The target is a thioredoxin-like protein from Caudoviricetes.

Target sequence: MTKVTLFGADWCQACKLIKPLLERIADVTYINVDEDVESAAKHGVRALPTYINMDNGNRGTGSVKNLEELKKILGI

Starting binder sequence: GKSKREVIREVVKENSDFIRQREEALIEKSGGNVSEKEIDKFVDKMAKFIGADAKEDEEVKKVFKDEKELYAVLKEVLREDLLEYIANN

All structures and binding effects described here are predicted by computation, and none is measured in the laboratory.

The first design introduces Ala25Arg, Lys48Ser and Ala52Val into the starting binder, which serves as the template, the best design so far. Affinity is expected to fall sharply, and no reliable binding pose emerges. In the template, Ala25 rests against target Trp11 and Ala52 against target Val37, which Lys48 only grazes. Larger side chains may crowd the two alanine sites, although the individual effects cannot be separated.

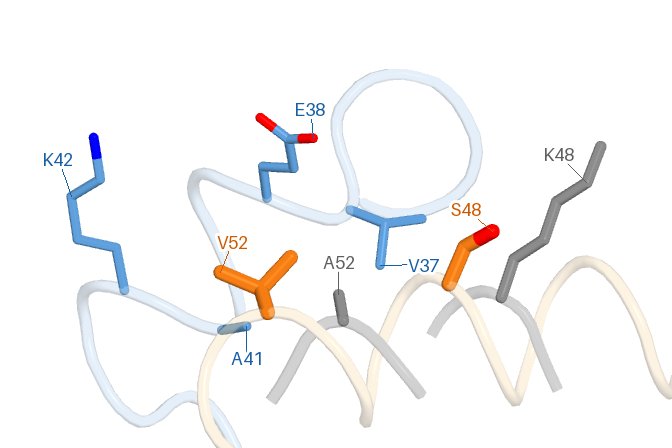
Ala52Val and Lys48Ser beside target Val37, Glu38, Ala41 and Lys42, with old side chains gray, new ones orange and target residues blue. Only one of the repeated predictions is pictured each time, with dashes for its possible hydrogen bonds; the text goes by what most predictions agree on, which may be fewer bonds.

Glu14Val, Asp17Gly and Ala52Met together are predicted to destabilize the complex severely, leaving its geometry uncertain. Binder Glu14 and Asp17 lie at the fringe of the interface near target Arg46, so their removal may weaken a charge attraction. Glycine also tends to loosen helices, and methionine may be too long for the place Ala52 occupies against target Val37.

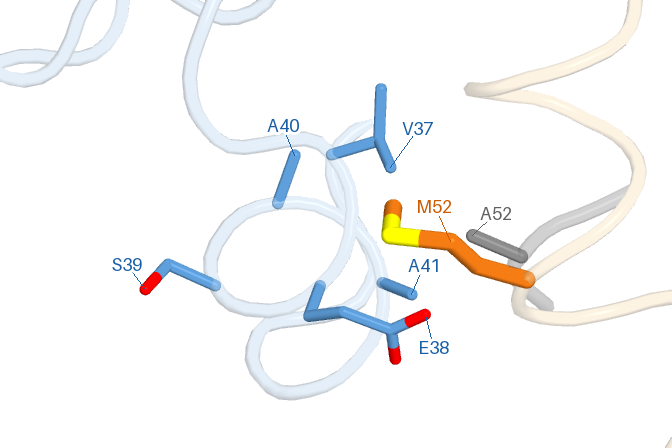
Ala52Met, laid onto the template's pose, near target Val37, Glu38, Ala40 and Ala41.

For Gln21Met alone, the predicted effect is strongly negative. Gln21, in the binder's first helix, packs against target Trp11, Ala47 and Leu48 and hydrogen-bonds to the Leu48 backbone. Methionine cannot act as the same polar partner, which may explain why this design has no dependable pose.

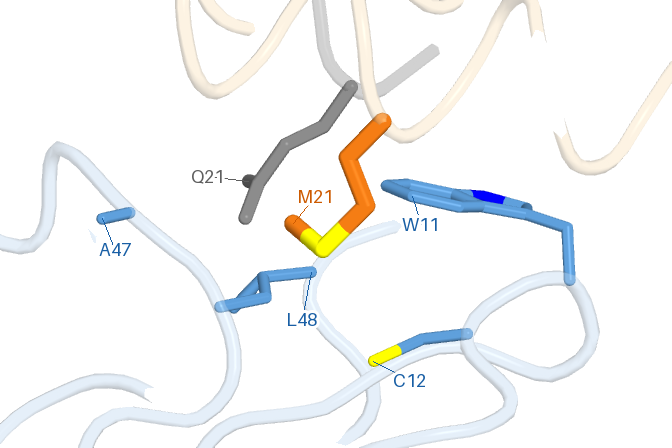
Gln21Met with target Trp11, Cys12, Ala47 and Leu48.

Combining Phe18Trp, Arg22Lys and Phe49Tyr is expected to reduce affinity greatly, and the binder cannot be placed with confidence. All three positions are central. Binder Phe18 contacts target Trp11, Val33 and Leu48, while Phe49 covers target Val33 and Val45. Binder Arg22 lies on target Trp11 and forms a salt bridge with Asp34. The replacements look conservative, but a larger ring, a shorter cation or an added hydroxyl could each disturb this fit.

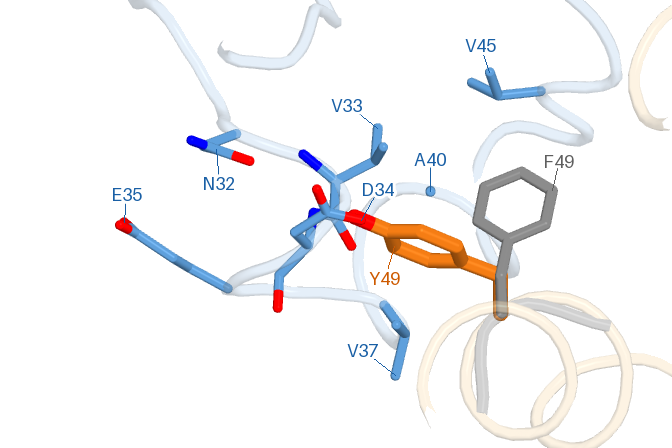
Phe49Tyr, laid onto the template's pose, among target Val33, Asp34, Val37, Ala40 and Val45.

A design with Asp17Asn, Gln21His and Lys55Val is predicted to be much less stable as a complex. No trustworthy pose is available, so only the old contacts offer clues. Valine cannot keep the salt bridge from binder Lys55 to target Glu38, histidine may miss the target Leu48 backbone that Gln21 reaches, and asparagine removes a negative charge near target Arg46.

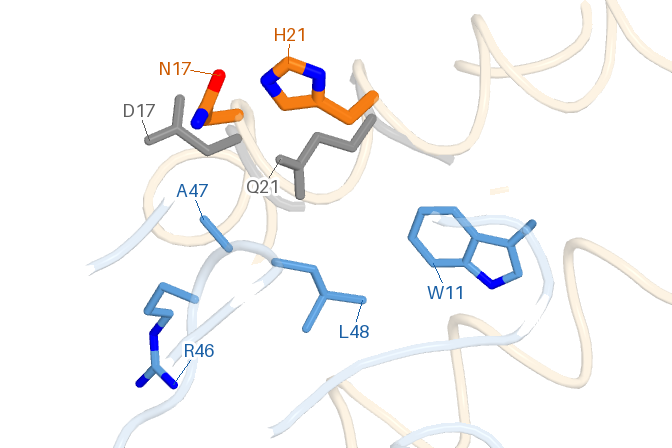
Gln21His and Asp17Asn, laid onto the template's pose, with target Trp11, Arg46, Ala47 and Leu48.

The single replacement Asp53Trp has a large negative predicted effect and leaves the binding mode unresolved. Asp53, in the binder's second helix, touches target Ala41 and pairs with Arg46. A bulky neutral ring gives up that salt bridge, suggesting that a compact acidic side chain suits the site better.

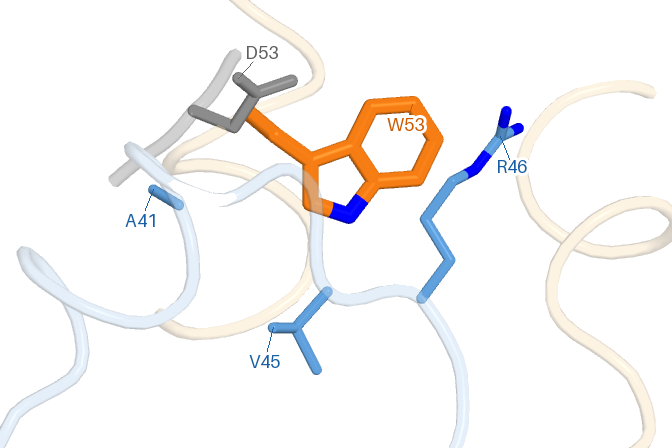
Asp53Trp beside target Ala41, Val45 and Arg46.

With Glu14Leu, Arg22Tyr and Ala52Lys, affinity is expected to drop substantially. Binder Leu14 barely reaches target Arg46. Tyr22 stays on target Trp11 but exchanges the Asp34 salt bridge for a hydrogen bond, and Lys52 leaves target Val37 for Ala41 and a salt bridge with Glu38. Binder Lys45 also gains a salt bridge, to target Asp34. However, Phe18 loses target Trp11, and Phe49 shifts from target Val33 and Val45 to Val37. The new polar contacts apparently do not compensate for the displaced aromatic packing.

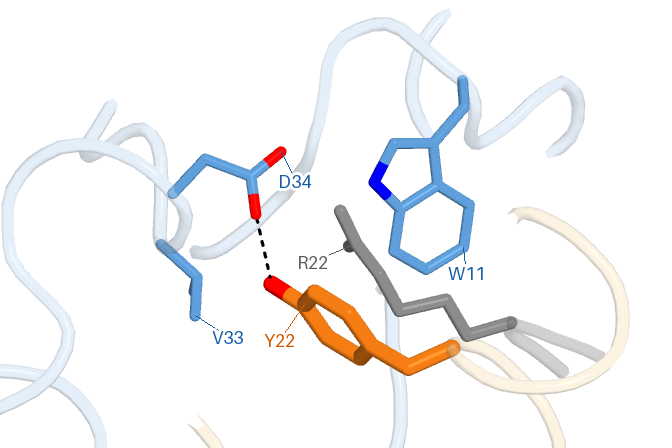
Arg22Tyr with target Trp11, Val33 and Asp34.

Arg22Ile, Lys48Pro and Ala52Phe are predicted to destabilize the complex markedly, with no convincing pose. Isoleucine forfeits the salt bridge to target Asp34, proline is likely to distort the binder's second helix, and phenylalanine puts a large ring where alanine meets target Val37. Any of these could be responsible.

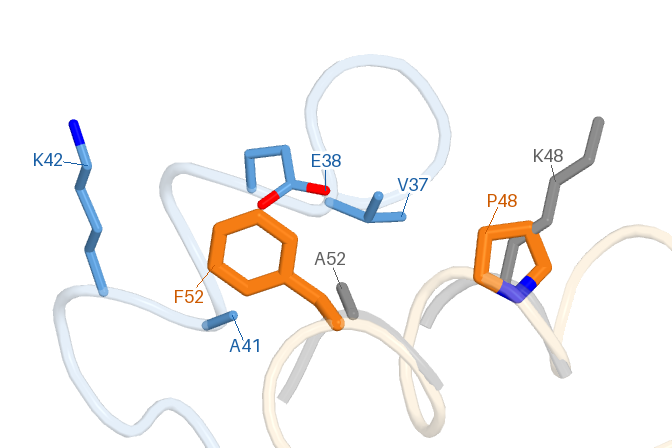
Ala52Phe and Lys48Pro, laid onto the template's pose, near target Val37, Glu38, Ala41 and Lys42.

On its own, Asn15Tyr is expected to reduce affinity considerably. The tyrosine packs on target Arg46, which asparagine only brushes. Binder Glu14 gains a salt bridge to that arginine, and Lys48 and Phe49 settle on target Val37. In exchange, binder Phe18 loses its backbone hydrogen bond to target Arg46, Gln21 leaves target Ala47, and Ala52 leaves target Val37. This rearrangement seems to cost more than the ring contact provides.

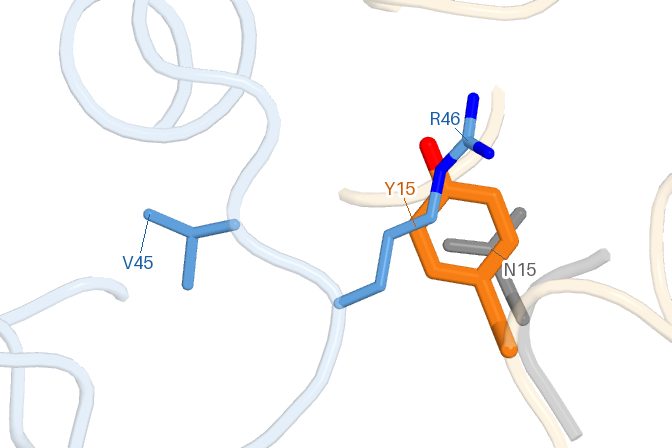
Asn15Tyr next to target Val45 and Arg46.

When Asn15Tyr is joined by Glu14Leu and Phe18Tyr, the predicted effect is positive, and this design becomes the template. Binder Leu14 and Tyr15 both pack on target Arg46, whose long side chain offers a surface for aliphatic and aromatic partners. Tyr18 retains target Trp11 and Leu48 but loses Val33 and the backbone hydrogen bond to Arg46. Binder Gln21 withdraws from target Trp11 and Ala47. Since Tyr15 alone is unfavorable, the gain depends on one or both of its companions.

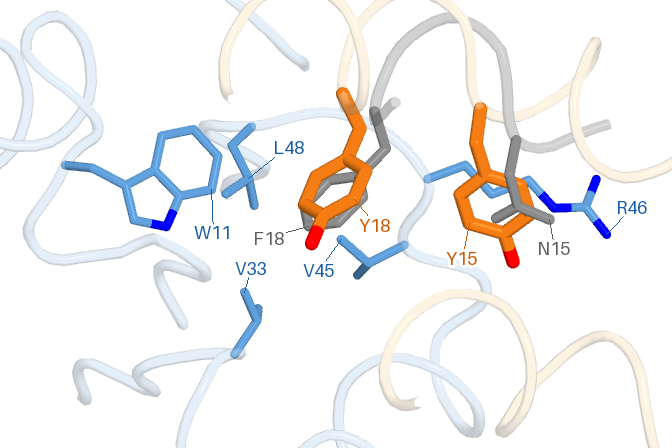
Phe18Tyr and Asn15Tyr with target Trp11, Val33, Val45, Arg46 and Leu48.

Gln21Met, now made in the new template, is expected to enhance affinity and is carried forward. Here the glutamine offers only its hydrogen bond to the backbone of target Leu48, whereas methionine packs against target Trp11, Cys12 and Leu48. The reversal from the earlier result suggests that context matters: once glutamine has lost its packing, a flexible nonpolar side chain fills the site more usefully.

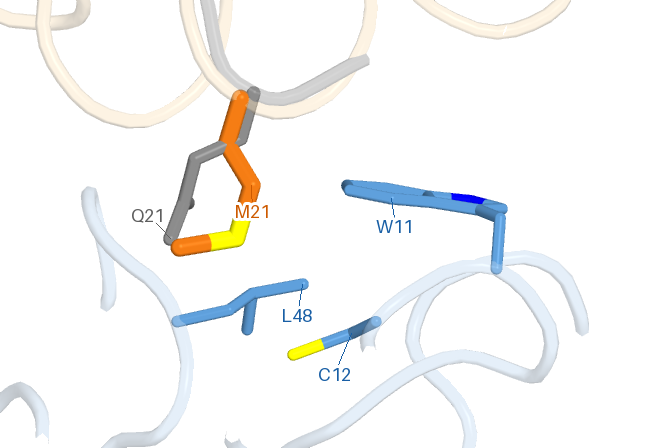
Gln21Met against target Trp11, Cys12 and Leu48.

Tyr18Asp is predicted to destabilize the complex greatly, and no credible pose remains. The binder's tyrosine ring lies against target Trp11 and Leu48. Aspartate probably leaves this hydrophobic surface uncovered while bringing a charge into poorly suited surroundings.

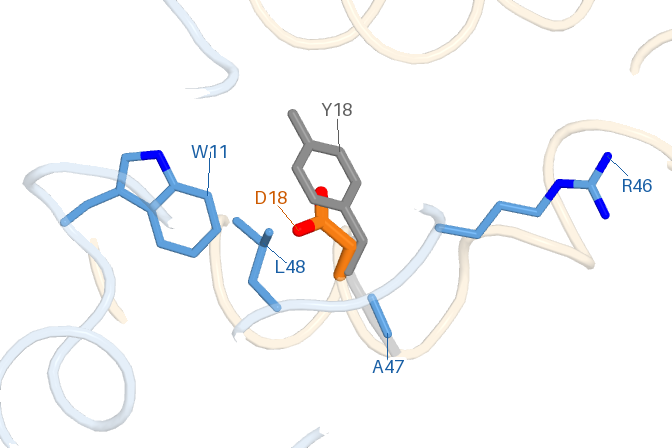
Tyr18Asp with target Trp11, Arg46, Ala47 and Leu48.

For Lys29Arg, Lys48Arg and Asp57Met, the predicted effect is strongly negative, again without a well-defined pose. Binder Lys29 and the loop residue Asp57 have no persistent target contact, and Lys48 just touches target Val37. The contacts do not explain the loss.

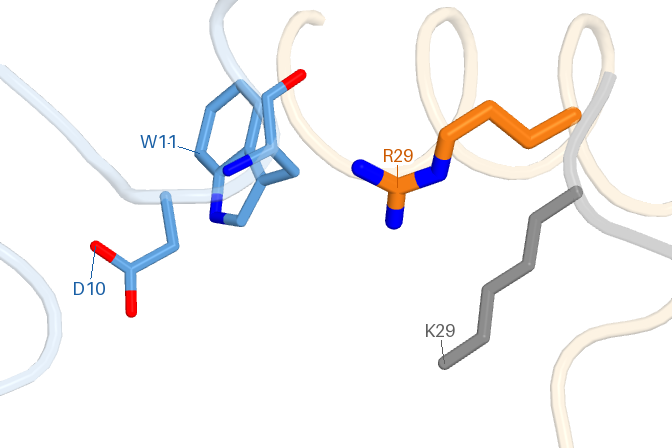
Lys29Arg with target Asp10 and Trp11.

Lys29Arg and Lys48Arg combined with Phe42Ala are predicted to stabilize the complex, and all three enter the template. Binder positions 29 and 42 make no steady target contact before or after, and Arg48 remains marginal at target Val37. The visible gain is at binder Lys45, which now packs on target Asp34 and hydrogen-bonds to its backbone. The preceding design shares both arginines, so the contrast points to adding Ala42, keeping Asp57, or both, presumably through an indirect effect on the binder's shape.

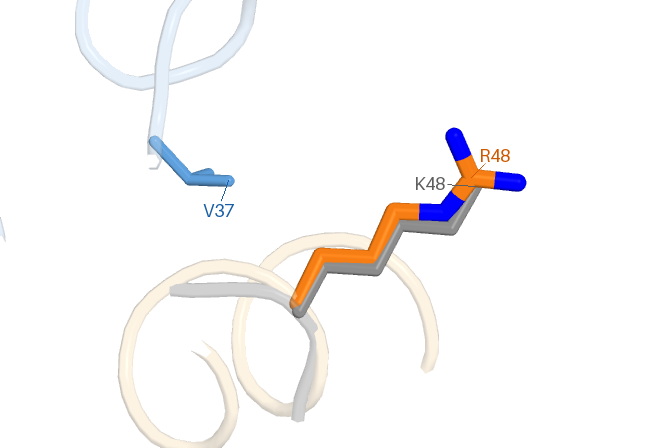
Lys48Arg near target Val37.

The replacements Tyr15Asp, Asp53Val and Lys55His are expected to reduce affinity steeply. Binder Asp15 trades packing on target Arg46 for a salt bridge, but Val53 loses its own bridge to that arginine and touches target Ala41 instead. His55 no longer engages target Glu38. Binder Met21 also loses target Cys12, and Phe49 loses target Ala40. The new ion pair appears insufficient to offset these losses.

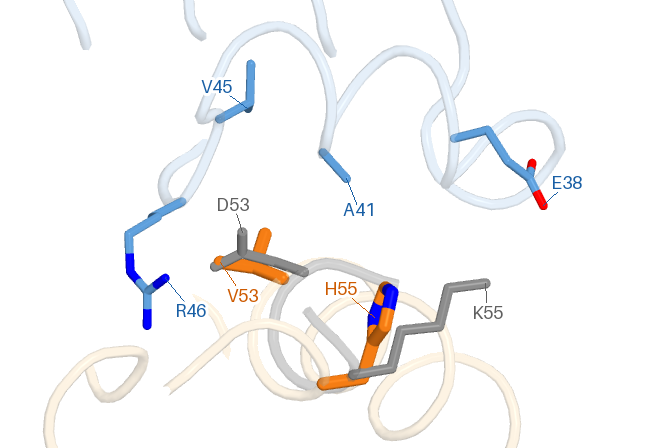
Asp53Val and Lys55His with target Glu38, Ala41, Val45 and Arg46.

Leu14Gln, Phe49Tyr and Lys55Ala have a large negative predicted effect. Binder Gln14 keeps its packing on target Arg46 and adds a hydrogen bond. Tyr49 hydrogen-bonds to the backbone of target Val45 and retains Val33 and Ala40, but exchanges packing on Val45 and Arg46 for Val37. Ala55 gives up the salt bridge to target Glu38, and binder Lys45 detaches from target Asp34. The added hydrogen bonds seem not to make up for the lost packing and charge pairing.

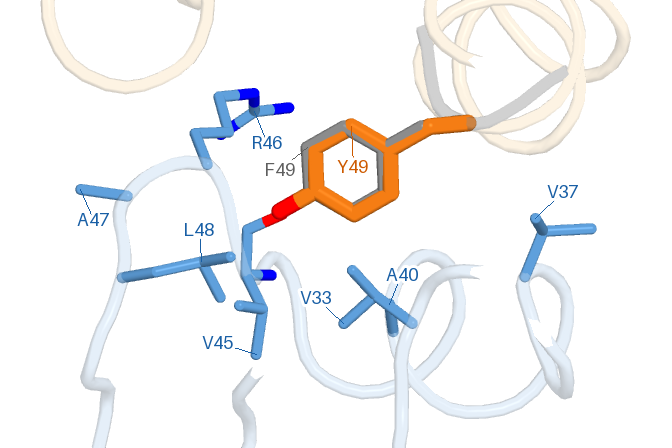
Phe49Tyr among target Val33, Val37, Ala40, Val45 and Arg46.

A design carrying Tyr15Val, Arg48Gln and Phe49Tyr is predicted to destabilize the complex substantially. Binder Val15 still rests on target Arg46, and Gln48 remains peripheral at target Val37. Tyr49 again bonds to the backbone of target Val45, but now packs only on Val33, while binder Lys45 loses its packing on target Asp34. The hydroxyl may pull the ring out of its hydrophobic seat, although Phe49Tyr is never tested alone.

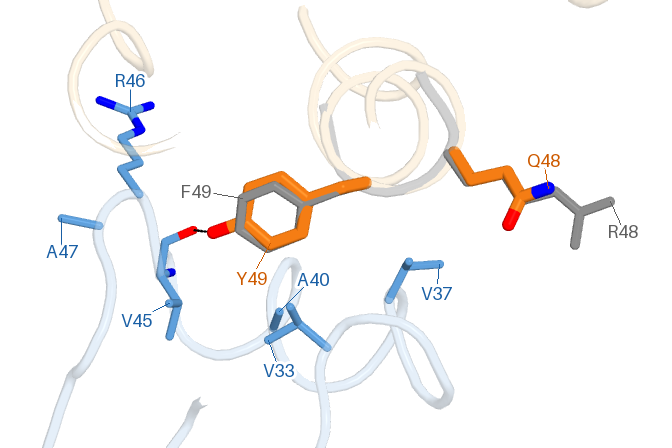
Phe49Tyr and Arg48Gln with target Val33, Val37, Ala40, Val45 and Arg46.

Met21Phe, Arg29Ser and Lys45His are expected to reduce affinity. Binder Phe21 keeps target Trp11 and Cys12 but misses Leu48, perhaps because a rigid ring adapts less readily than methionine. His45 packs on target Asp34 without the backbone hydrogen bond, and Ser29, like the arginine, makes no lasting contact.

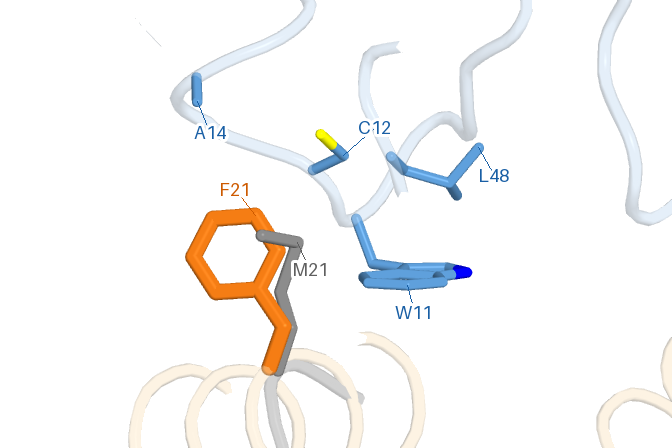
Met21Phe beside target Trp11, Cys12, Ala14 and Leu48.

The best design overall is therefore the standing template, which differs from the start by Glu14Leu, Asn15Tyr, Phe18Tyr, Gln21Met, Lys29Arg, Phe42Ala and Lys48Arg. Its interface is modelled with confidence, and its predicted affinity is far higher than that of the starting binder.

Final binder sequence: GKSKREVIREVVKLYSDYIRMREEALIERSGGNVSEKEIDKAVDKMARFIGADAKEDEEVKKVFKDEKELYAVLKEVLREDLLEYIANN

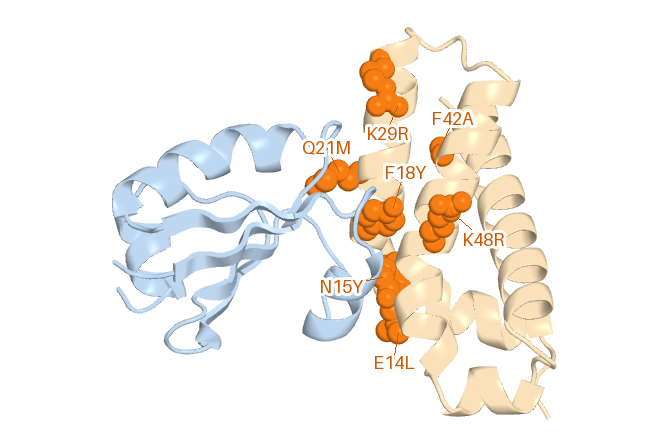
The whole final complex, with the target pale blue, the binder pale orange and side chains that differ from the start as orange spheres.

For this target, the predictions favor hydrophobic coverage of the loops, supported by complementary charges. On the binder's first helix, an aromatic residue at 18 covers target Trp11 and Leu48, with Arg22 and a small Ala25 also meeting Trp11. Leu14 and Tyr15 pack on target Arg46 and are favored as a set with Tyr18. Only with that set in place is methionine preferred at 21, where it reaches target Trp11, Cys12 and Leu48.

On the binder's second helix, the predictions favor phenylalanine at 49, against target Val33, Ala40, Val45 and Arg46, and alanine at 52, against target Val37. The favored polar contacts join binder Arg22 and Lys45 to target Asp34, binder Asp53 to target Arg46, and binder Lys55 to target Glu38. Away from the interface, Ala42 and Asp57 accompany the better predicted outcome.

The predictions argue most directly against aspartate at binder position 18, tryptophan at 53, and Tyr15 or Met21 introduced singly into the starting binder. Larger residues at 25 or 52, tyrosine at 49, and replacements of Arg22 or Lys55 also accompany poor results, although only in combinations. A new hydrogen bond or salt bridge is not favored when it comes at the expense of the established packing.